# Side-chain swaps in a nanobody against a Methylococcales WYL domain-containing protein

Target, a WYL domain-containing protein from Methylococcales: MELTDYIASNRAVAEAVCQRLAHEIDKLGLSATVTYPQYEGSSFELIKDPYTGQQNLCCYWFDQHKRHRLGRLQFNSDGSFYAEYDVSQPHPTKKKWFIESVTAWGQADNMKAEAKLLPMAQ

Starting nanobody, numbered sequentially along the chain: QVQLQESGGGLVQAGGSLRLSCAASGTTFRIFNMGWYRQAPGKEREFVATIYLGGTAYYADSVKGRFTISRDNAKNTVYLQMNSLKPEDTAVYYCAVELLDSPGELYWGQGTQVTVSS

The two are predicted to dock like this:
Amino acid sequence: MELTDYIASNRAVAEAVCQRLAHEIDKLGLSATVTYPQYEGSSFELIKDPYTGQQNLCCYWFDQHKRHRLGRLQFNSDGSFYAEYDVSQPHPTKKKWFIESVTAWGQADNMKAEAKLLPMAQ
Amino acid sequence: QVQLQESGGGLVQAGGSLRLSCAASGTTFRIFNMGWYRQAPGKEREFVATIYLGGTAYYADSVKGRFTISRDNAKNTVYLQMNSLKPEDTAVYYCAVELLDSPGELYWGQGTQVTVSS
């Protein structure tokens, strides 16, 4: 099975994950312009499962201008997944940025999600 | 930073049962997939079972139908119910977890001895 086959077969679940991540980002009430994860325009690779040796799709999202990874979506062979996406915000009282990490995981019909404030980068 | 605490090993007669547990603890980690390996004296470490984040389980052929893996995501704990044990199941059993920030890497427990006497 080629990479393009994995991209096609996982599209519906991946788009649902992107929609859920966007929903959780919107719940943060952010004042700055944010980018959202989109399945179109992602970078893709296959990652070998360390237990079974099966190949699974991994999707990456990058900062368009700085080539920093904003997030990823990792699939298992059974269609379960984990996704994370980082949103940068100016700190309300300091000359620094802070990062909210928005995550989603589970299966398409039983997806969980949360947002967490990451420690500030040095 | 993840620490794995295995328990439940011991000595049992053939045909008996044991339940292994492995609890992951520590700060700021998220577990992807969890599993068990074993190593008998003089043999290479071999895969026993894994359970994916979504609940799907996979087994080595030698244990299918006798062993059942399960996980409690709220407790970050994986279990291995071992039934109809055979002397060939004698080994050190290792818990292994895959963390989300280290995809493709397994973090190992110290192992627990399972001895099955005839």

All structures and binding effects described here are computational predictions, not measurements.

## Round 1: R30->N + F32->V

The CDR1 pair R30->N + F32->V comes out behind the starting nanobody in the prediction. Originally, R30 forms a salt bridge with target E84 and both hydrogen-bonds to and rests on target Y82, while F32 lies against target Q74, N76 and Y82. The variant has no reliable docked arrangement. Losing either the charge or the ring could explain this, and both swaps are dropped.

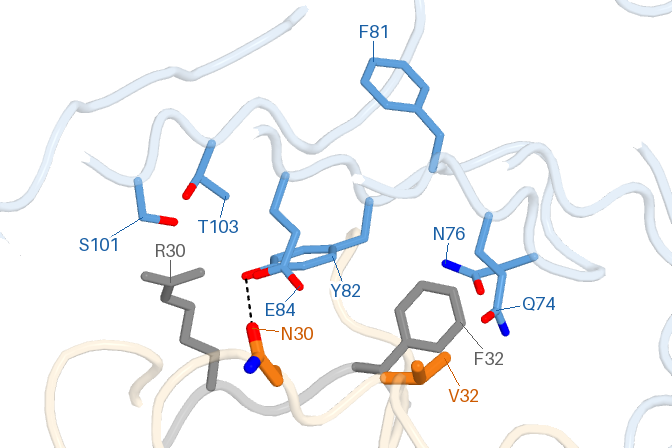
R30->N + F32->V near target Q74, N76, Y82 and E84, with old side chains gray, new ones orange and target residues blue. Throughout, dashed lines are the polar contacts of just the one model drawn; the description keeps to bonds found in a majority of the models.

## Round 2: G54->S + T56->S

In CDR2, G54->S + T56->S is predicted to improve binding. G54 only grazes target S80 and Q107, and serine adds a light touch on target D78. At binder position 56, serine keeps threonine's hydrogen bond to D78 but loses its packing. Small hydroxyl groups plausibly suit this polar patch, although the contacts do not clearly explain the gain. The variant becomes the parent sequence, on which further swaps are made.

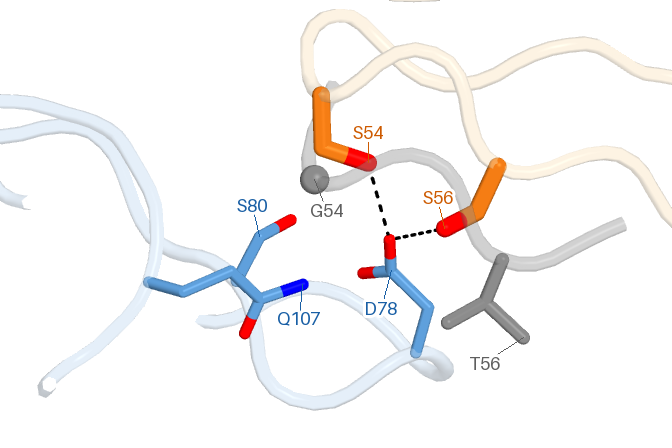
G54->S + T56->S beside target D78, S80 and Q107.

## Round 3: Y52->H + V97->I

Y52->H + V97->I is predicted to impair binding severely and is discarded. In the parent sequence, CDR2 residue Y52 hydrogen-bonds to target D49 and lies against target N76 and D78, whereas V97 in CDR3 only brushes target Y51. The variant cannot be placed with confidence. Histidine may be too short to reach D49, though a contribution from I97 cannot be excluded.

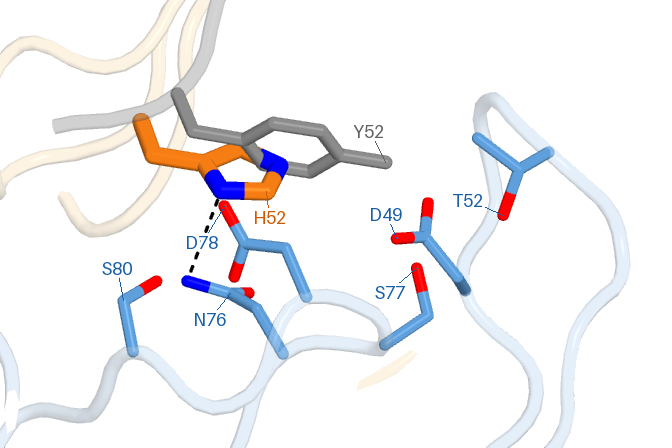
Y52->H with target D49, N76 and D78.

## Round 4: M34->F + Y52->W + S54->P

M34->F + Y52->W + S54->P falls far behind in the prediction and is not kept. M34 in CDR1 and S54 make only marginal contact with the target, so the clearest loss is the Y52 hydroxyl that bonds to target D49. Tryptophan is bulkier and lacks that group, and proline may also distort CDR2. With no dependable model of the complex, these remain inferences.

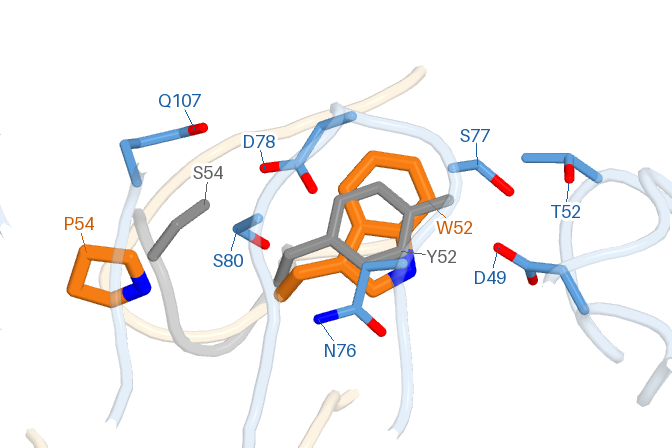
Y52->W + S54->P laid onto the parent pose, near target D49, N76, D78 and S80.

## Round 5: F32->L + M34->W

The swaps F32->L + M34->W are predicted to destabilize the complex greatly, and no convincing binding mode emerges. Leucine is hydrophobic but lacks the flat face that F32 presents to target Q74, N76 and Y82. Tryptophan adds bulk at a position that scarcely meets target Y51. Either could be responsible, and the parent sequence stands.

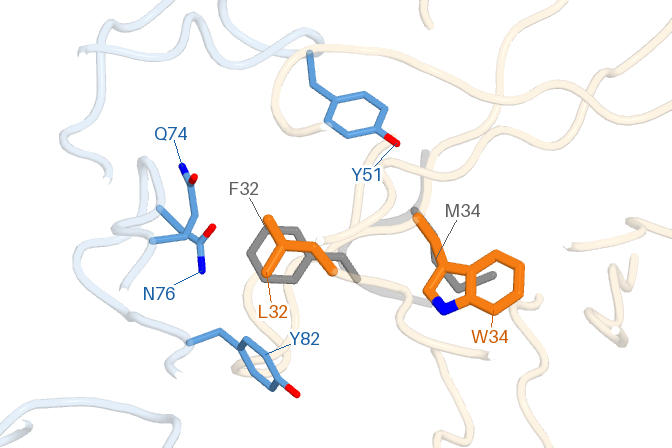
F32->L + M34->W with target Y51, Q74, N76 and Y82.

## Round 6: T50->V + Y52->K + P103->S

T50->V + Y52->K + P103->S is far inferior by the score and is set aside. In the parent sequence, T50 in CDR2 rests on target Y51, and P103 in CDR3 on target I47. Lysine at 52 could in principle pair with target D49, but it gives up the ring that lies against target N76 and D78. The variant's placement is uncertain, so the three effects cannot be separated.

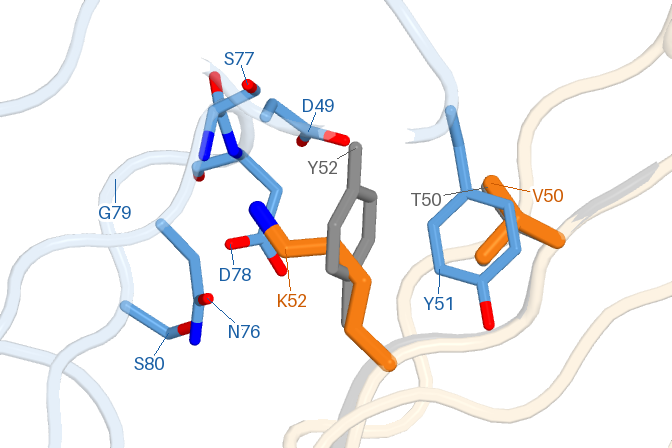
T50->V + Y52->K laid onto the parent pose, near target D49, Y51, N76 and D78.

## Round 7: M34->W + Y58->K

M34->W + Y58->K is predicted to be harmless but brings no gain, so the parent sequence is retained. W34, like methionine, hardly reaches target Y51. In CDR2, Y58 rests on target T52, whereas K58 lies against target D78, and binder E98 gains contact with Y51. Since W34 is tolerated here, F32->L becomes the likelier cause of the loss in round 5.

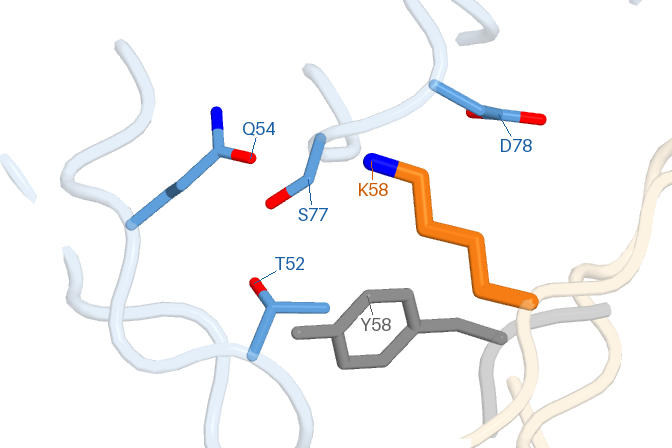
Y58->K with target T52 and D78.

## Round 8: T50->V + S56->N + P103->L

T50->V + S56->N + P103->L comes out ahead in the prediction and becomes the parent sequence. V50 keeps the contact with target Y51. Binder N56 preserves the hydrogen bond to target D78 and adds packing against it, while L103 extends from target I47 to Q74 as well. The fuller contact may outweigh the loss of binder R30's hydrogen bond to target Y82, but no single swap can be credited.

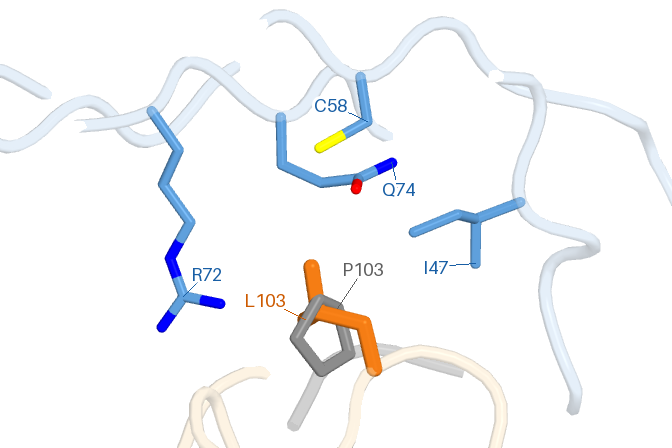
P103->L with target I47 and Q74.

## Round 9: F32->I + L100->I

F32->I + L100->I is predicted to be very harmful and is rejected. Both original residues lean on target Y82, and the backbone of L100, in CDR3, hydrogen-bonds to target R72. Isoleucine branches close to the backbone, which may spoil the fit at either site, and position 32 again loses its ring. No trustworthy arrangement is found for the variant.

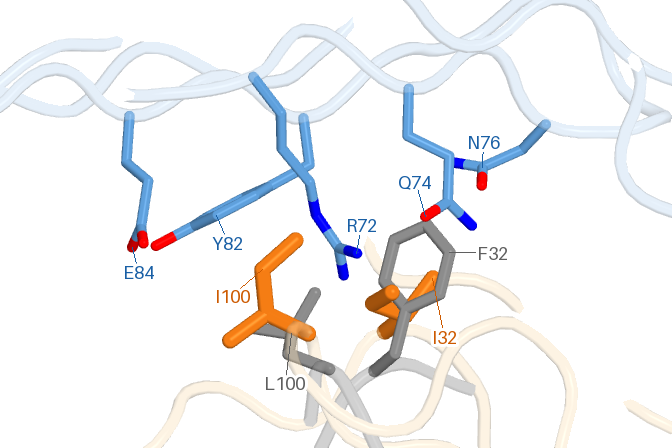
F32->I + L100->I with target R72, Q74, N76 and Y82.

## Round 10: V50->T + N56->T + L103->P

Restoring three starting residues with V50->T + N56->T + L103->P is predicted to impair binding sharply. T50 still meets target Y51, and T56 still bonds to and lies against target D78. The visible difference is at 103, where leucine's packing on target I47 and Q74 fades to glancing contact. This suggests a role for L103 without isolating it. The parent sequence is unchanged.

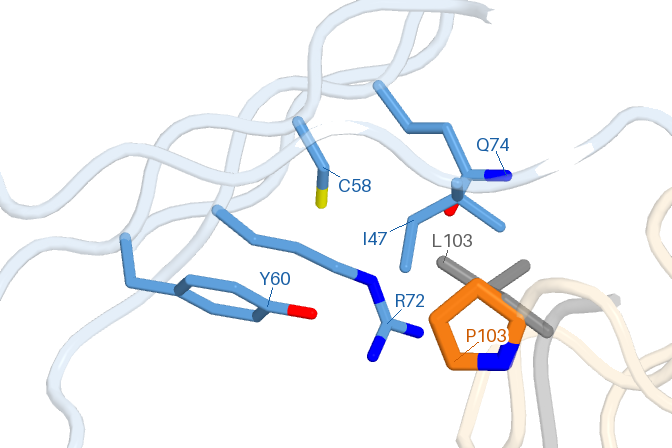
L103->P with target I47, Y60 and Q74.

## Round 11: D101->T + G104->K

The CDR3 pair D101->T + G104->K is inferior by the score and is dropped. Both positions start with only faint contact. T101 gains a backbone hydrogen bond to target R72 and packs against target Y82. K104 lies along target I47, N56 and Q74 and hydrogen-bonds to target N56, N76 and the F75 backbone.

Meanwhile, binder F32 loses contact with Q74, and binder R30 trades its salt bridge from target E84 to E114. The lysine may be intruding on the site F32 uses, so added contacts need not mean a better fit.

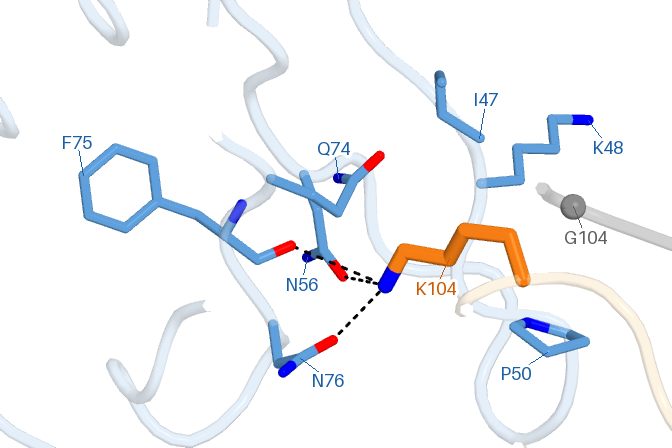
G104->K with target I47, N56, Q74, F75 and N76.

## Round 12: V50->T + S54->F

V50->T + S54->F is predicted to destabilize the complex, so the parent sequence stays. T50 rests on target Y51 as valine does. F54 reaches target Y82, W105 and G106 but gives up the hydrogen bond that S54 now makes to target D78. Elsewhere, a backbone hydrogen bond to Y51 passes from binder E98 to binder G35, and binder D101 pairs with target R72. The lost serine bond or the more polar residue at 50 could account for the decline.

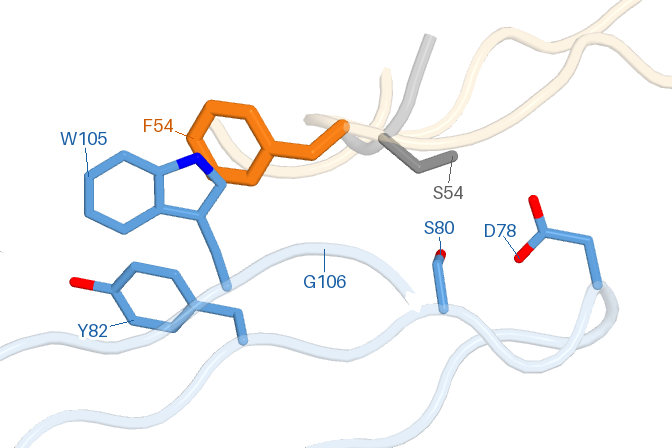
S54->F with target D78, Y82, W105 and G106.

## Round 13: F32->V

On its own, F32->V comes out far behind in the prediction and is not adopted. With the ring removed from target Q74, N76 and Y82, the nanobody has no well-defined position. This isolates F32 as important. Valine, leucine and isoleucine all appear in losing variants, suggesting that the site needs a broad aromatic face and that hydrophobicity alone is insufficient.

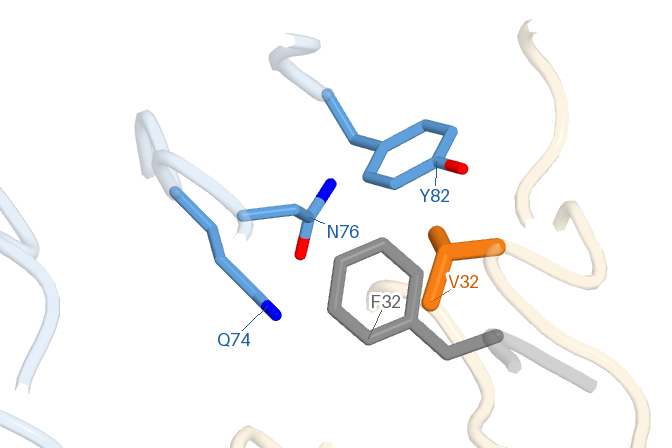
F32->V with target Q74, N76 and Y82.

## Round 14: G35->D + Y52->H + L106->Y

G35->D + Y52->H + L106->Y is predicted to be strongly harmful and is discarded. Histidine again displaces the tyrosine that bonds to target D49. Aspartate puts a charge where G35 in CDR1 skims target Y51, and tyrosine enlarges L106, the CDR3 residue lying on target P50 and Y51. Any of these could disturb the fit, and the modelled complex is too uncertain to say which.

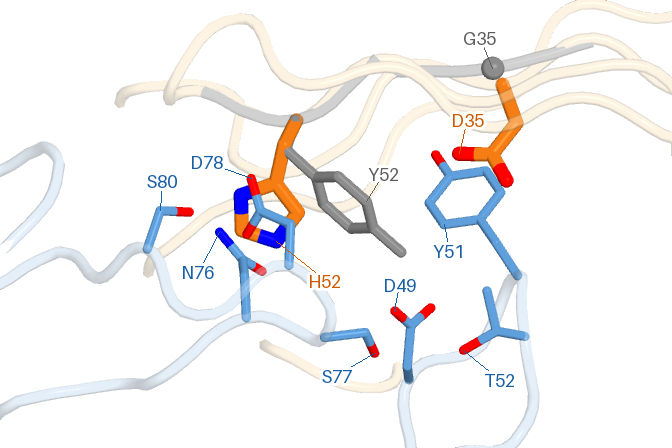
G35->D + Y52->H laid onto the parent pose, near target D49, Y51, N76 and D78.

## Round 15: V97->L + G104->V

V97->L + G104->V is much inferior by the score and is not carried forward. Position 97 remains at the fringe of target Y51. V104 packs against target I47, which glycine only grazes, but binder L103 loses its own I47 contact and binder E98 loses a backbone hydrogen bond to Y51. Together with round 11, this hints that a side chain at 104 displaces useful neighbours.

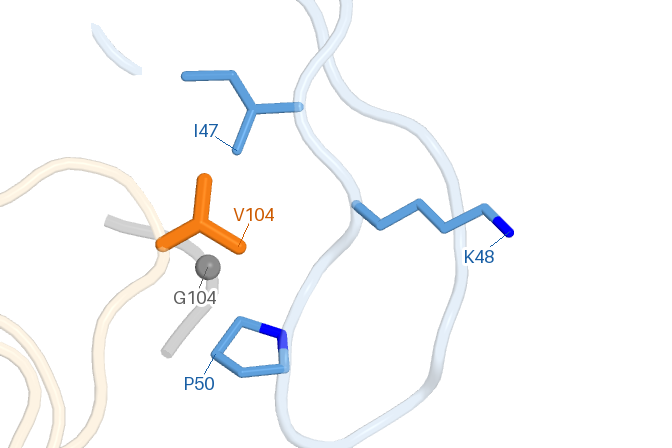
G104->V with target I47, K48 and P50.

## Round 16: V50->W

The single swap V50->W is predicted to stabilize the complex and yields the new parent sequence. Valine contacts target Y51, whereas tryptophan covers both P50 and Y51, probably because its wide ring complements these two cyclic side chains.

The surroundings also adjust. Binder Y58 gains packing on Y51 and a hydrogen bond to target D78, and binder D101 gains a salt bridge to target R69. In exchange, binder N33 loses its backbone hydrogen bond to Y51, and framework Y37 loses its contacts with P50 and Y51.

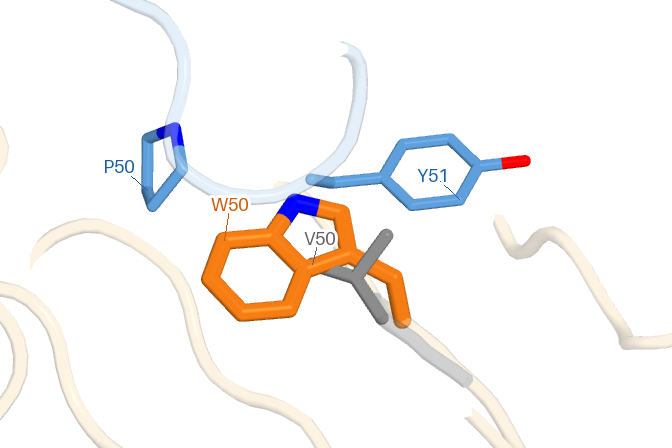
V50->W with target P50 and Y51.

## Round 17: N56->M + D101->G

N56->M + D101->G is predicted to impair binding heavily and is rejected. Methionine cannot reproduce the hydrogen bond from binder N56 to target D78, and glycine removes the salt bridges from binder D101 to target R69 and R72. No credible docked structure remains. Both polar losses are plausible causes, but their shares are unknown.

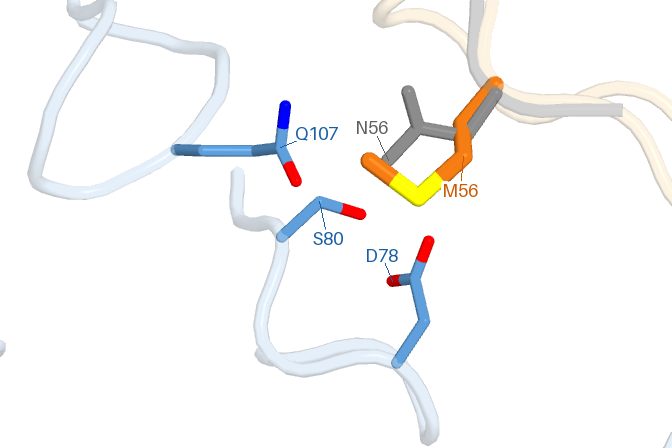
N56->M laid onto the parent pose, near target D78, S80 and Q107.

## The final design

The best design is the round 16 variant, which differs from the start by T50->W + G54->S + T56->N + P103->L. It comes out far ahead of the starting nanobody in the prediction, and its interface is modelled with confidence.

Final sequence: QVQLQESGGGLVQAGGSLRLSCAASGTTFRIFNMGWYRQAPGKEREFVAWIYLSGNAYYADSVKGRFTISRDNAKNTVYLQMNSLKPEDTAVYYCAVELLDSLGELYWGQGTQVTVSS

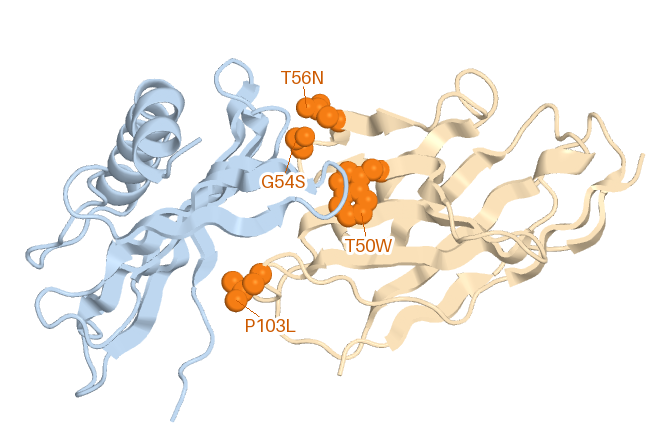
The final complex, with the target pale blue, the binder pale orange and side chains that differ from the start as orange spheres.

## What this target wants from a binder

The predictions favor aromatic residues at three binder positions. F32 covers target Q74, N76 and Y82, and W50 covers target P50 and Y51, each supported by a single-swap comparison. Y52 bonds to target D49 and lies against N76 and D78. Every variant replacing it fares far worse, though always alongside other swaps.

Around these, the models favor hydrogen-bond donors at binder 56 and 58 for target D78, a small polar residue at 54, and an acid at 101 facing target R69 and R72. Binder R30 pairs with target E114, and binder L53 and L100 supply hydrophobic contact with target Y82. Leucine at 103 belongs to a favored combination, although it is not among the final model's main contacts.

The predictions argue against aliphatic replacements for F32. Less firmly, they disfavor replacing Y52, introducing proline or phenylalanine at 54, adding a side chain at G104, and removing the polar groups at 56 and 101 together.